# Tuning a minibinder against a Glycomycetaceae metal-binding domain protein

The target is a mycothiol-dependent maleylpyruvate isomerase metal-binding domain-containing protein from Glycomycetaceae, or possibly one domain of it. Its binding site combines a helical face rich in aromatic residues with loops carrying both charged and hydrophobic side chains.

Target sequence: MVVVDHLDALRREGALLAEAADEVGLRAPVPTCPDWTIRDLLWHTGFIHRWAKTIVSEARQSRPDSSEIDLIAGPIPDDALLVEWYRESHAQLMRALEQAPLDLDCYHFLRAPSPLAFWTRRQAHETTIHRVDAESARGDEISPIDRDFAADGIDELLRGYHARRHSKVRSHIPKALHLHATDEPGGGSDWFLHITEEPLVTKRTFDGPVDCVLSGPVELLYLALWNRCRIDDLTVSGDTGVAKLWQNLSPIVWA

The starting binder, a 64-residue minibinder with three helices: MKFENLTADELFVAYIFTLRRAEYKEKSPEGKKKIRELKKFILDNFDELFPDEVEKVNEFRKEE

This is the structural model for those sequences.
């Protein structure tokens, strides 16, 4: 996926997030984020949009310091204004990303072809996962996630987050975990995770034996890897202990 | 508070959000002040407090 695809996703996902939050109400609990209400979700996601907007629009070479955080966030709005504050936060980020030069040089925190490619990708997936959180609080069917976008999000998580030396995904005995998308997303259907005492290595092709296979529609794989649905919703074959190892070590936890 | 597998930069944001939420819920002015002071201390000293969480991704890009 390229920058334009991530911008299109970010635009759609921020609008859907705000719509679900407005329909559900600020006091509703978010079942996928323990101890959060919709209020907490909007504060979190809106702040992240304003933080990213500040870095991009000002071409910041480092994260904003503690003295700037209250200026970036602004005062916490009254409940009656919170959905509107989120919509404005999302709109500010969209404008900053759309107006950014292609050669933007700014701070970013995962490997990417460019800072603009990083921020559009990261914000698109951040917003999509929190849109799922908002719609889960509504209690009806979540809006669909495009297959190619879900596959891109799997790749970001595995090759960005878990490839870092500080990821907790490790195994004393080498394990090979195969993720298989049954619905043929663009860019391939397979990820081969090599879980060792070293940082996670993910390959898109592998001819050797695997210990465990997780398979299903790429949307469900994406949601399961972000802990927004259960691994039990997938087809698990082989050594189920490897699936449990993944479940125990891989979660991205904000609170 | 429990944070898992966040990048250093996301952990920084996680402390901002968590401590702003705690300050919002705190009833007493003294408690609010202590939370603000804790937030400032953590954010001002972040790299010293979490040295193993820091990763220099921007330096990778400059070498390309």
């Amino acid at each position: 996926m390229v920058v334009v695809d991530h911008l299109d996703a970010l635009r759609r996902e921020g609008a859907l997030l705000a719509e679900a939050a407005d329909e559900v109400g600020l006091r509703a609990p978010v079942p996928t984020c323990p101890d959060w209400t919709i209020r907490d979700l909007l504060w979190h996601t809106g702040f992240i949009h304003r933080w990213a907007k500040t870095i991009v629009s000002e071409a910041r070479q480092s994260r904003p310091d503690s003295s700037e955080i209250d200026l970036i966030a602004g005062p916490i709005p009254d409940d009656a204004l919170l959905v509107e504050w989120y919509r404005e936060s999302h709109a500010q980020l969209m404008r900053a990303l759309e107006q950014a030069p292609l050669d933007l040089d700014c701070y970013h925190f995962l490997r990417a072809p460019s800072p603009l490619a990083f921020w559009t990708r990261r914000q698109a997936h951040e917003t999509t996962i929190h849109r799922v959180d908002a719609e889960s609080a509504r209690g009806d069917e979540i809006s669909p996630i495009d297959r190619d976008f879900a596959a891109d999000g799997i790749d970001e998580l595995l090759r960005g987050y878990h490839a870092r030396r500080h990821s907790k995904v490790r195994s004393h005995i080498p394990k090979a975990l195969h993720l298989h998308a049954t619905d043929e997303p663009g860019g391939g259907s397979d990820w081969f995770l090599h879980i060792t005492e070293e940082p996670l290595v993910t390959k898109r092709t592998f001819d050797g034996p695997v210990d465990c296979v997780l398979s299903g529609p790429v949307e469900l794989l994406y949601l399961a890897l972000w802990n927004r649905c259960r691994i039990d919703d997938l087809t698990v074959s082989g050594d189920t202990g490897v699936a449990k190892l993944w479940q125990n070590l891989s979660p991205i936890v904000w609170a | 508070m429990k944070f898992e597998n966040l990048t250093a930069d996301e952990l920084f944001v996680a402390y901002i959000f968590t401590l702003r939420r705690a300050e919002y819920k705190e009833k007493s002015p003294e408690g609010k002040k202590k939370i603000r002071e804790l937030k400032k201390f953590i954010l001002d000293n972040f790299d010293e407090l979490f040295p193993d969480e820091v990763e220099k991704v921007n330096e990778f890009r400059k070498e390309e």

All structures and binding effects described here were computed, and none was measured. Each trial mutated the running best, the top-ranked design up to that point, and was compared with it.

## Helix 1 and its surroundings

Trial 1 introduced I16H/T18L, which improved predicted affinity over the start. Like the isoleucine before it, binder His16 lay against target Phe47 and Ile69, but it added a hydrogen bond to target Asp70. Binder position 18 made no lasting target contact as either residue. A ring able to both pack and hydrogen-bond plausibly suited this spot, though leucine may also have stabilized the helix. Both mutations were carried forward.

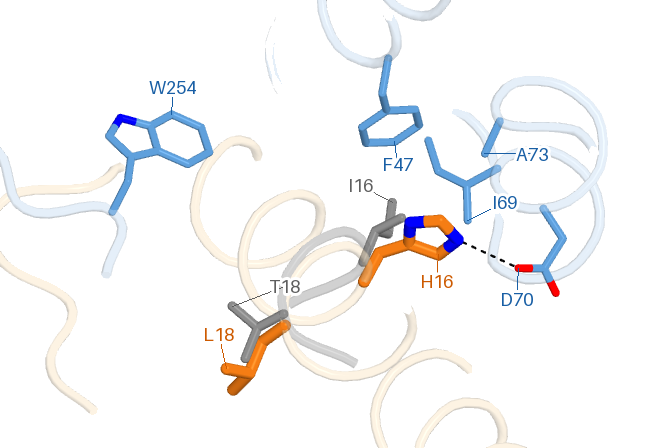
I16H/T18L near target Phe47, Ile69 and Asp70, with old side chains in gray, new ones in orange and target residues in blue. Here and below, any dashes link polar atoms that lie close in one sampled model; the text goes by what most predictions agree on, which may be fewer bonds.

In trial 2, the F3I/F12R variant was predicted to bind far less tightly than the running best. Binder Phe3 had rested on target Trp254, and binder Phe12 on target Arg63, Asp65 and Ile69. The variant could not be placed reliably, so its contacts were unknown. Lost aromatic packing and repulsion from target Arg63 were both possible causes.

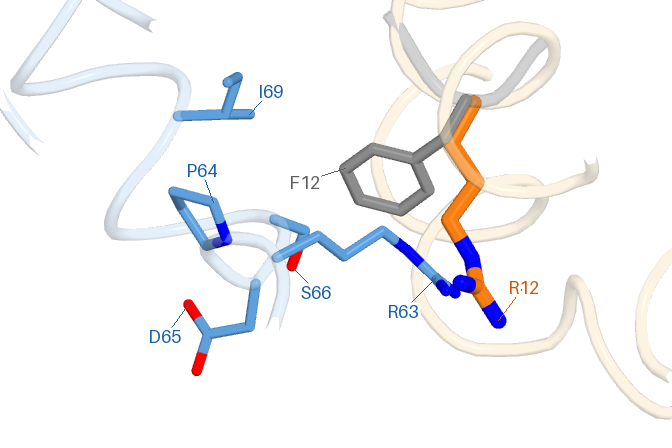
F12R laid onto the earlier design's pose, beside target Arg63, Asp65 and Ile69.

Trial 3, E10M/H16I, was predicted to be detrimental to binding. Binder Met10 still touched target Tyr161 and Trp254, but lacked the glutamate's hydrogen bond to that tyrosine and its contact with target Phe109. Restoring binder Ile16 removed the hydrogen bond to target Asp70. Each mutation deprived a polar target group of a partner, so either could have been responsible.

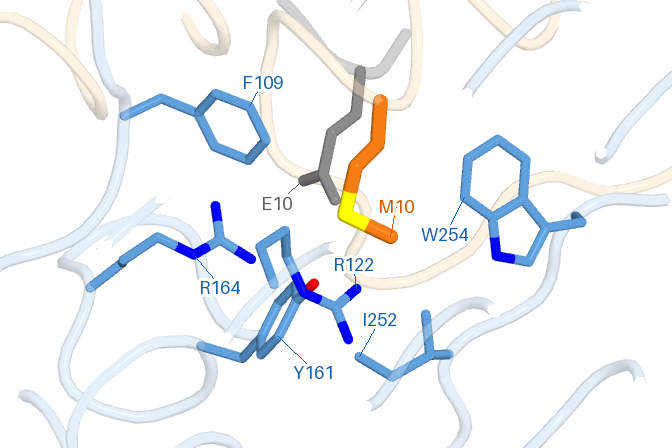
E10M among target Phe109, Arg122, Tyr161 and Trp254.

Judged against the running best, V13T/R21Y/K39R in trial 4 greatly diminished predicted binding. Binder Val13 had sat among target Phe47, Trp51 and Trp254, an unpromising home for threonine's hydroxyl. Binder Arg21 had formed a salt bridge with target Asp40, which tyrosine cannot do, and a hydrogen bond to the backbone of target Asp35. K39R preserved the charge that had paired with target Asp70. No dependable structure emerged, and the mutations' effects could not be separated.

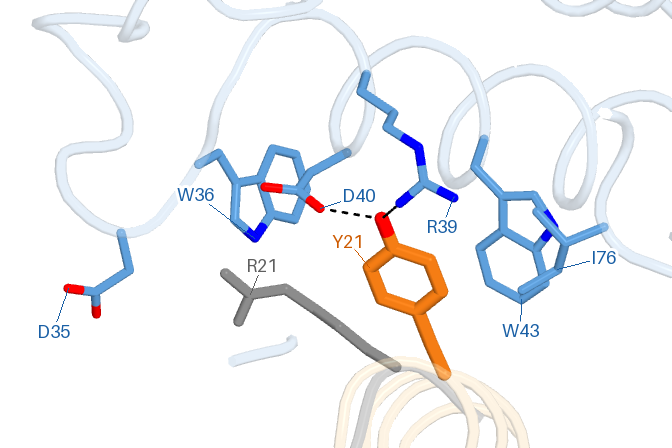
R21Y with target Asp35, Asp40 and Trp43.

In trial 5's Y24P variant, modelled recognition of the target was much poorer. Binder Tyr24 had leaned against target Arg39, Trp43 and Ile76, and the variant found no convincing binding position. Proline removes the aromatic ring and cannot donate a backbone hydrogen bond, so it may have disturbed helix 1 as well as the packing.

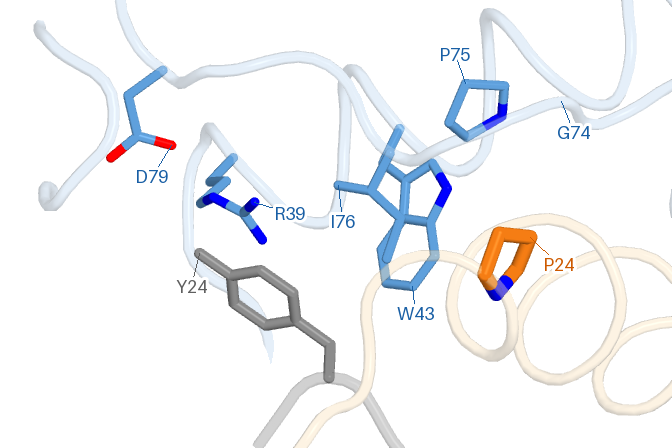
Y24P laid onto the earlier design's pose, near target Arg39, Trp43 and Ile76.

## Helix 3 and the tail, alongside helix 1

With Y24F/K56S/E64W present in trial 6, the binder's hold was predicted to tighten. Binder Phe24 retained only the contact with target Ile76. Binder Ser56 gave up lysine's contact with target Arg165, but stayed against target His166 and hydrogen-bonded to it. At the tail, binder Trp64 reached target Arg111, Ala112 and Pro113, whereas glutamate had only grazed target His108. Binder Arg61 also gained a hydrogen bond to that histidine's backbone. No single mutation could take the credit, and all three entered the running best.

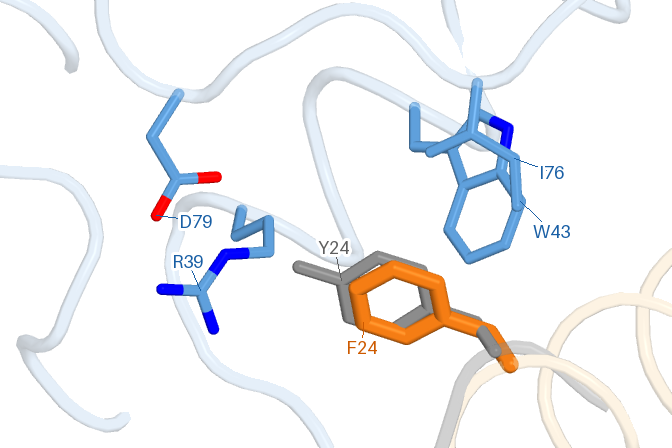
Y24F beside target Arg39, Trp43 and Ile76.

Trial 7 brought E10L/F60D/R61V, which weakened predicted affinity. Binder Leu10 fitted among the target's aromatic rings but lost glutamate's salt bridge to target Arg122 and hydrogen bond to target Tyr161. Binder Asp60 gave up packing against target Leu110 and Arg111, while gaining a backbone hydrogen bond to the latter and a salt bridge with target Arg165. Binder Val61 lay along the target loop without arginine's hydrogen bond to the His108 backbone. The new contacts apparently did not repay the losses.

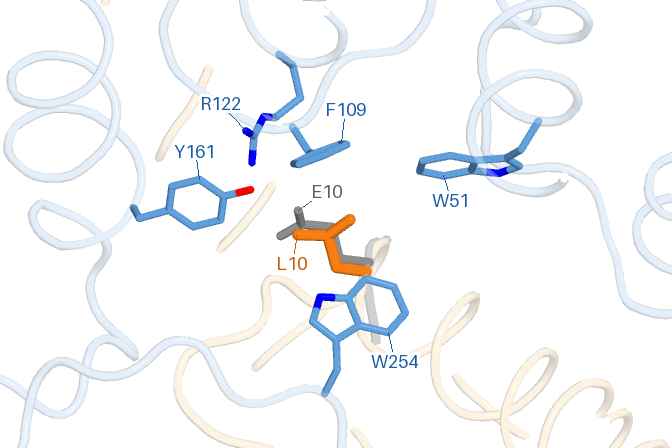
E10L among target Trp51, Phe109, Arg122, Tyr161 and Trp254.

In trial 8, the complex with the W64Q variant was computed to be tighter, making it the running best. Binder Gln64 merely brushed target His108, and tryptophan's contacts with target Arg111, Ala112 and Pro113 disappeared. Elsewhere, binder Val13 picked up target Ile69. The contacts did not readily explain the gain, but the result suggested that tryptophan's packing had been dispensable.

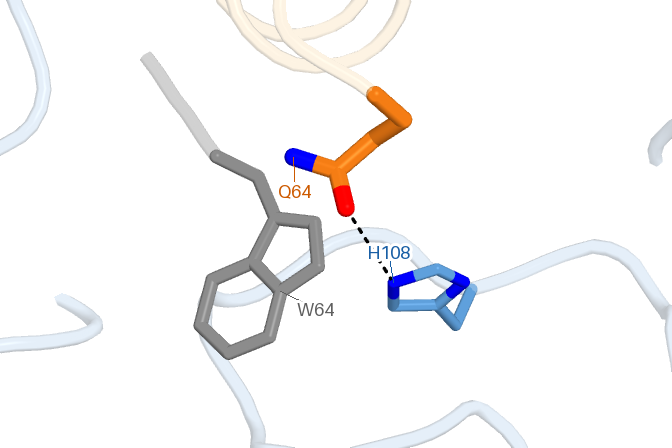
W64Q near target His108, with the old binder laid onto the new pose.

Relative to this running best, F60L/R61L in trial 9 was expected to be detrimental to binding. Binder Phe60 had spanned the target loop from His108 to Arg111; leucine kept Leu110 and Arg111 and reached target Arg164. Binder Leu61 packed along the same loop but lost the hydrogen bond to the target's His108 backbone. As in trial 7, the phenylalanine and arginine pair seemed preferable, though neither was tested alone.

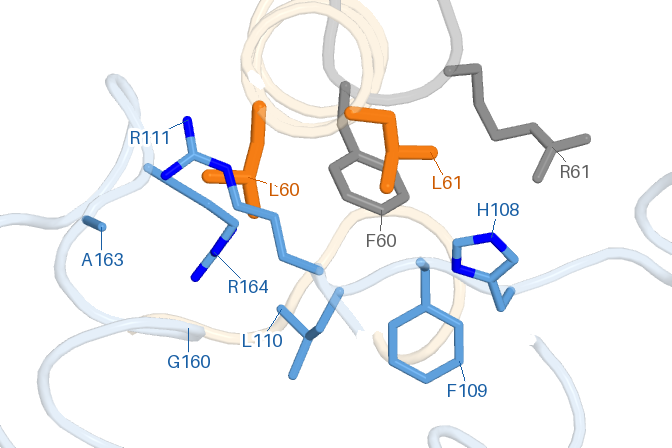
F60L/R61L with target His108, Phe109, Leu110, Arg111 and Arg164.

## The middle of helix 1

Trial 10's F12E/R21F conferred far weaker predicted binding than the running best, with no trustworthy pose. Glutamate at binder position 12 would replace a packing ring with a negative charge near target Asp65. Phenylalanine at binder position 21 could reproduce neither of arginine's polar links to target Asp35 and Asp40. Either change might have been enough.

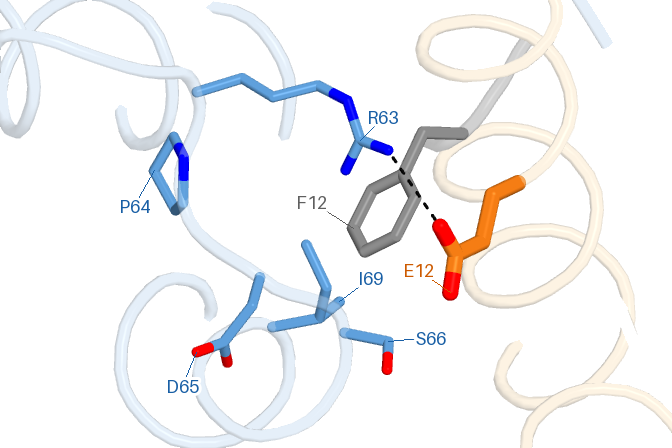
F12E beside target Arg63, Asp65 and Ile69.

In the V13W/F17R variant of trial 11, predicted recognition was far poorer. Binder Trp13 gained target His44 and Ile48 but lost target Trp51 and Ile69. Binder Phe17 had nestled among target Trp36, Asp40, Trp43, His44 and Phe47, of which arginine retained only Trp36 and His44. Binder Glu10 and Arg21 also lost polar contacts. Added bulk and charge probably fitted this aromatic surface badly.

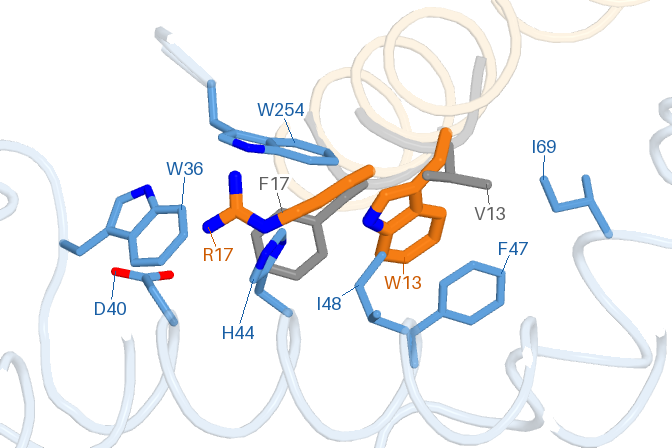
V13W/F17R against target Trp36, His44, Phe47 and Trp254.

## The chain ends and the helices between them

With D52Q/Q64N in place for trial 12, the binder's hold was predicted to loosen. Binder position 52 stayed against target His166, while the tail's faint contact moved from target His108 to Arg111. These local changes explained little. Farther away, binder Glu10 lost its salt bridge with target Arg122 and binder Val13 left target Ile69, perhaps reflecting a shift in seating.

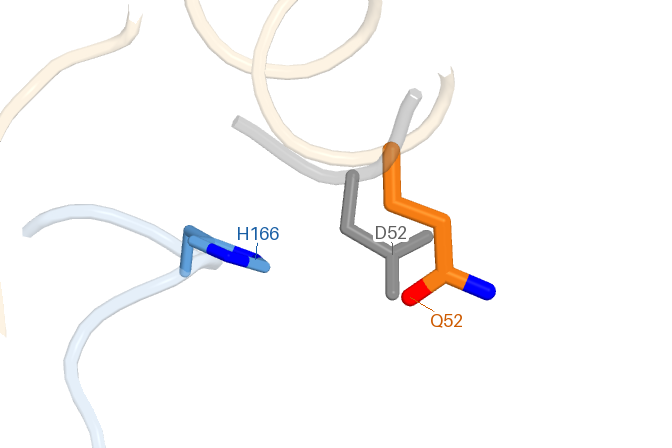
D52Q next to target His166.

Trial 13, E4R, left predicted affinity about as it was and was not carried forward. Binder Arg4 lost glutamate's salt bridge with target Lys168 but hydrogen-bonded to the backbone of target Asn248. Its packing and backbone-to-backbone hydrogen bond with target Val253 survived, which may explain why reversing the charge was tolerated.

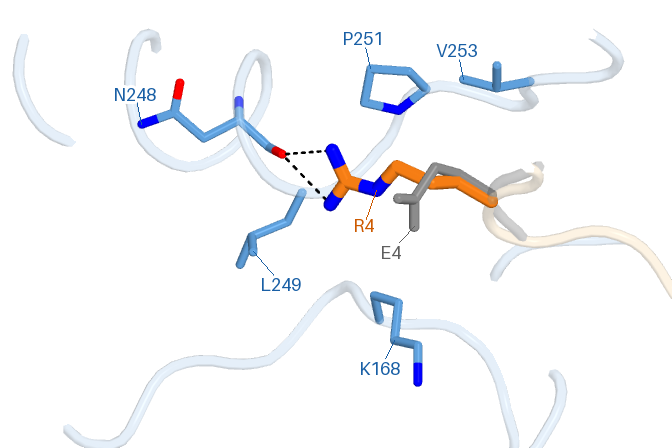
E4R with target Lys168, Asn248 and Val253.

In trial 14, the E10L/F24S/D44N variant was modelled as binding much less tightly than the running best, and its placement was uncertain. Binder Leu10 could not supply glutamate's bonds to target Arg122 and Tyr161, and binder Ser24 lacked the ring that had covered target Ile76. On helix 2, binder Asp44 had hydrogen-bonded to target Ser66, something asparagine might still do. Losses at separate parts of the interface may have added up.

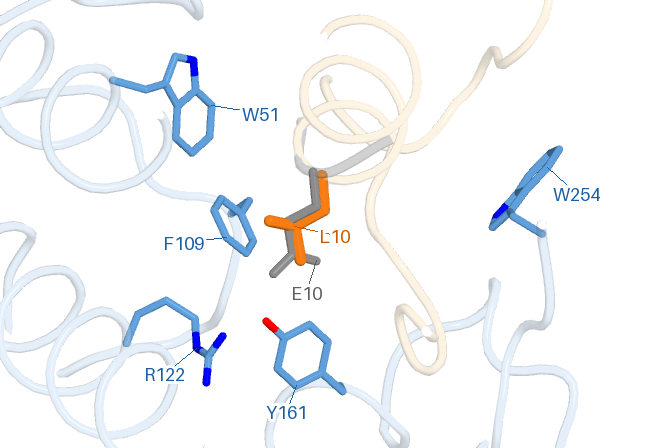
E10L with target Phe109, Arg122, Tyr161 and Trp254.

Trial 15's L6V was predicted to be roughly neutral for binding, so the running best kept leucine. Both side chains touched target Trp254, while binder Val13 exchanged its contacts with target Ile69 and Trp254 for Ile48. A smaller hydrophobic residue seemed adequate in this binder loop.

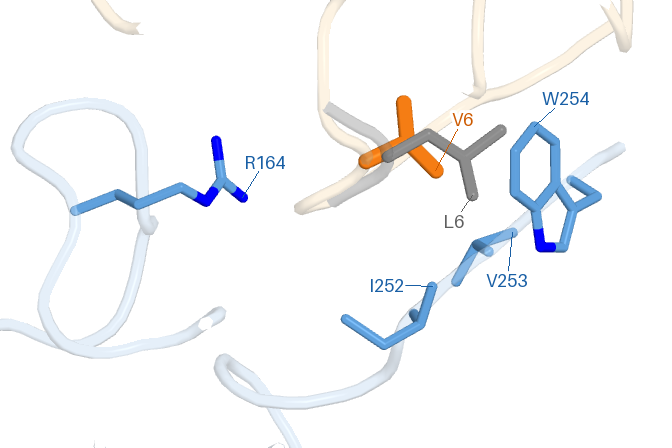
L6V near target Ile252, Val253 and Trp254.

Judged against the running best, F12V/F46L/D47E in trial 16 sharply diminished predicted binding. Binder Val12 only skimmed target Arg63 and Ile69, where phenylalanine had packed, and binder position 46 remained marginal to the interface. Binder Glu47 lost aspartate's salt bridge with target Arg63 despite having the same charge. Weakened packing and charge pairing around that arginine offered a plausible explanation.

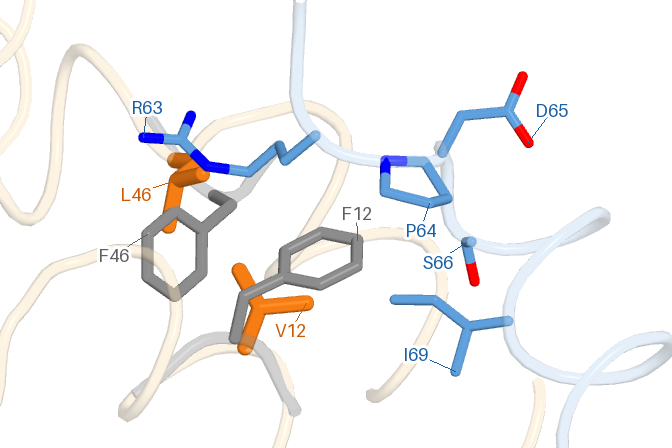
F12V/F46L beside target Arg63, Asp65 and Ile69.

## The whole interface

The best design overall came from trial 8. It differed from the start by I16H/T18L/Y24F/K56S/E64Q and ranked far above it in predicted binding.

Final sequence: MKFENLTADELFVAYHFLLRRAEFKEKSPEGKKKIRELKKFILDNFDELFPDEVESVNEFRKEQ

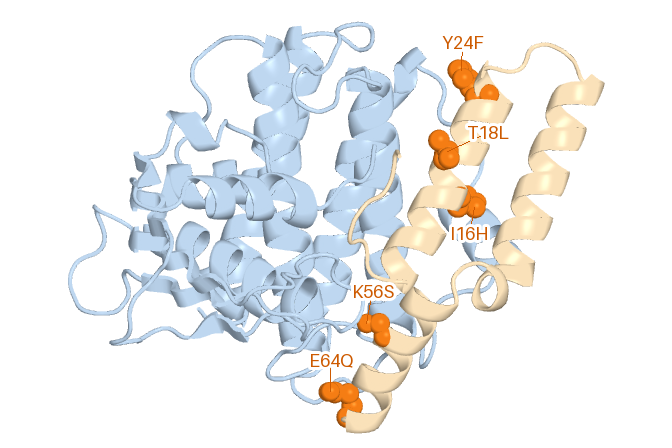
The final complex, with the target in pale blue, the binder in pale orange and side chains that differ from the start as orange spheres.

The predictions favored a binder whose helix 1 met the target's aromatic face with compact Val13 and aromatic Phe17, flanked by rings at positions 12 and 24. Around that core, they favored matched polar partners: binder Glu10 for target Arg122 and Tyr161, binder His16 for target Asp70, binder Arg21 for target Asp40, and binder Asp47 for target Arg63. On helix 3, the preferred designs placed binder Ser56 near target His166, and binder Phe60 and Arg61 along the target loop around His108. Most of these preferences were inferred from mutations made together.

Binder positions 4 and 6 tolerated the substitutions tried, and position 64 did better with glutamine than with tryptophan. The predictions disfavored proline at position 24, along with variants that put bulk or polarity into the hydrophobic core, removed the ring at position 12, or replaced charged anchors with uncharged side chains.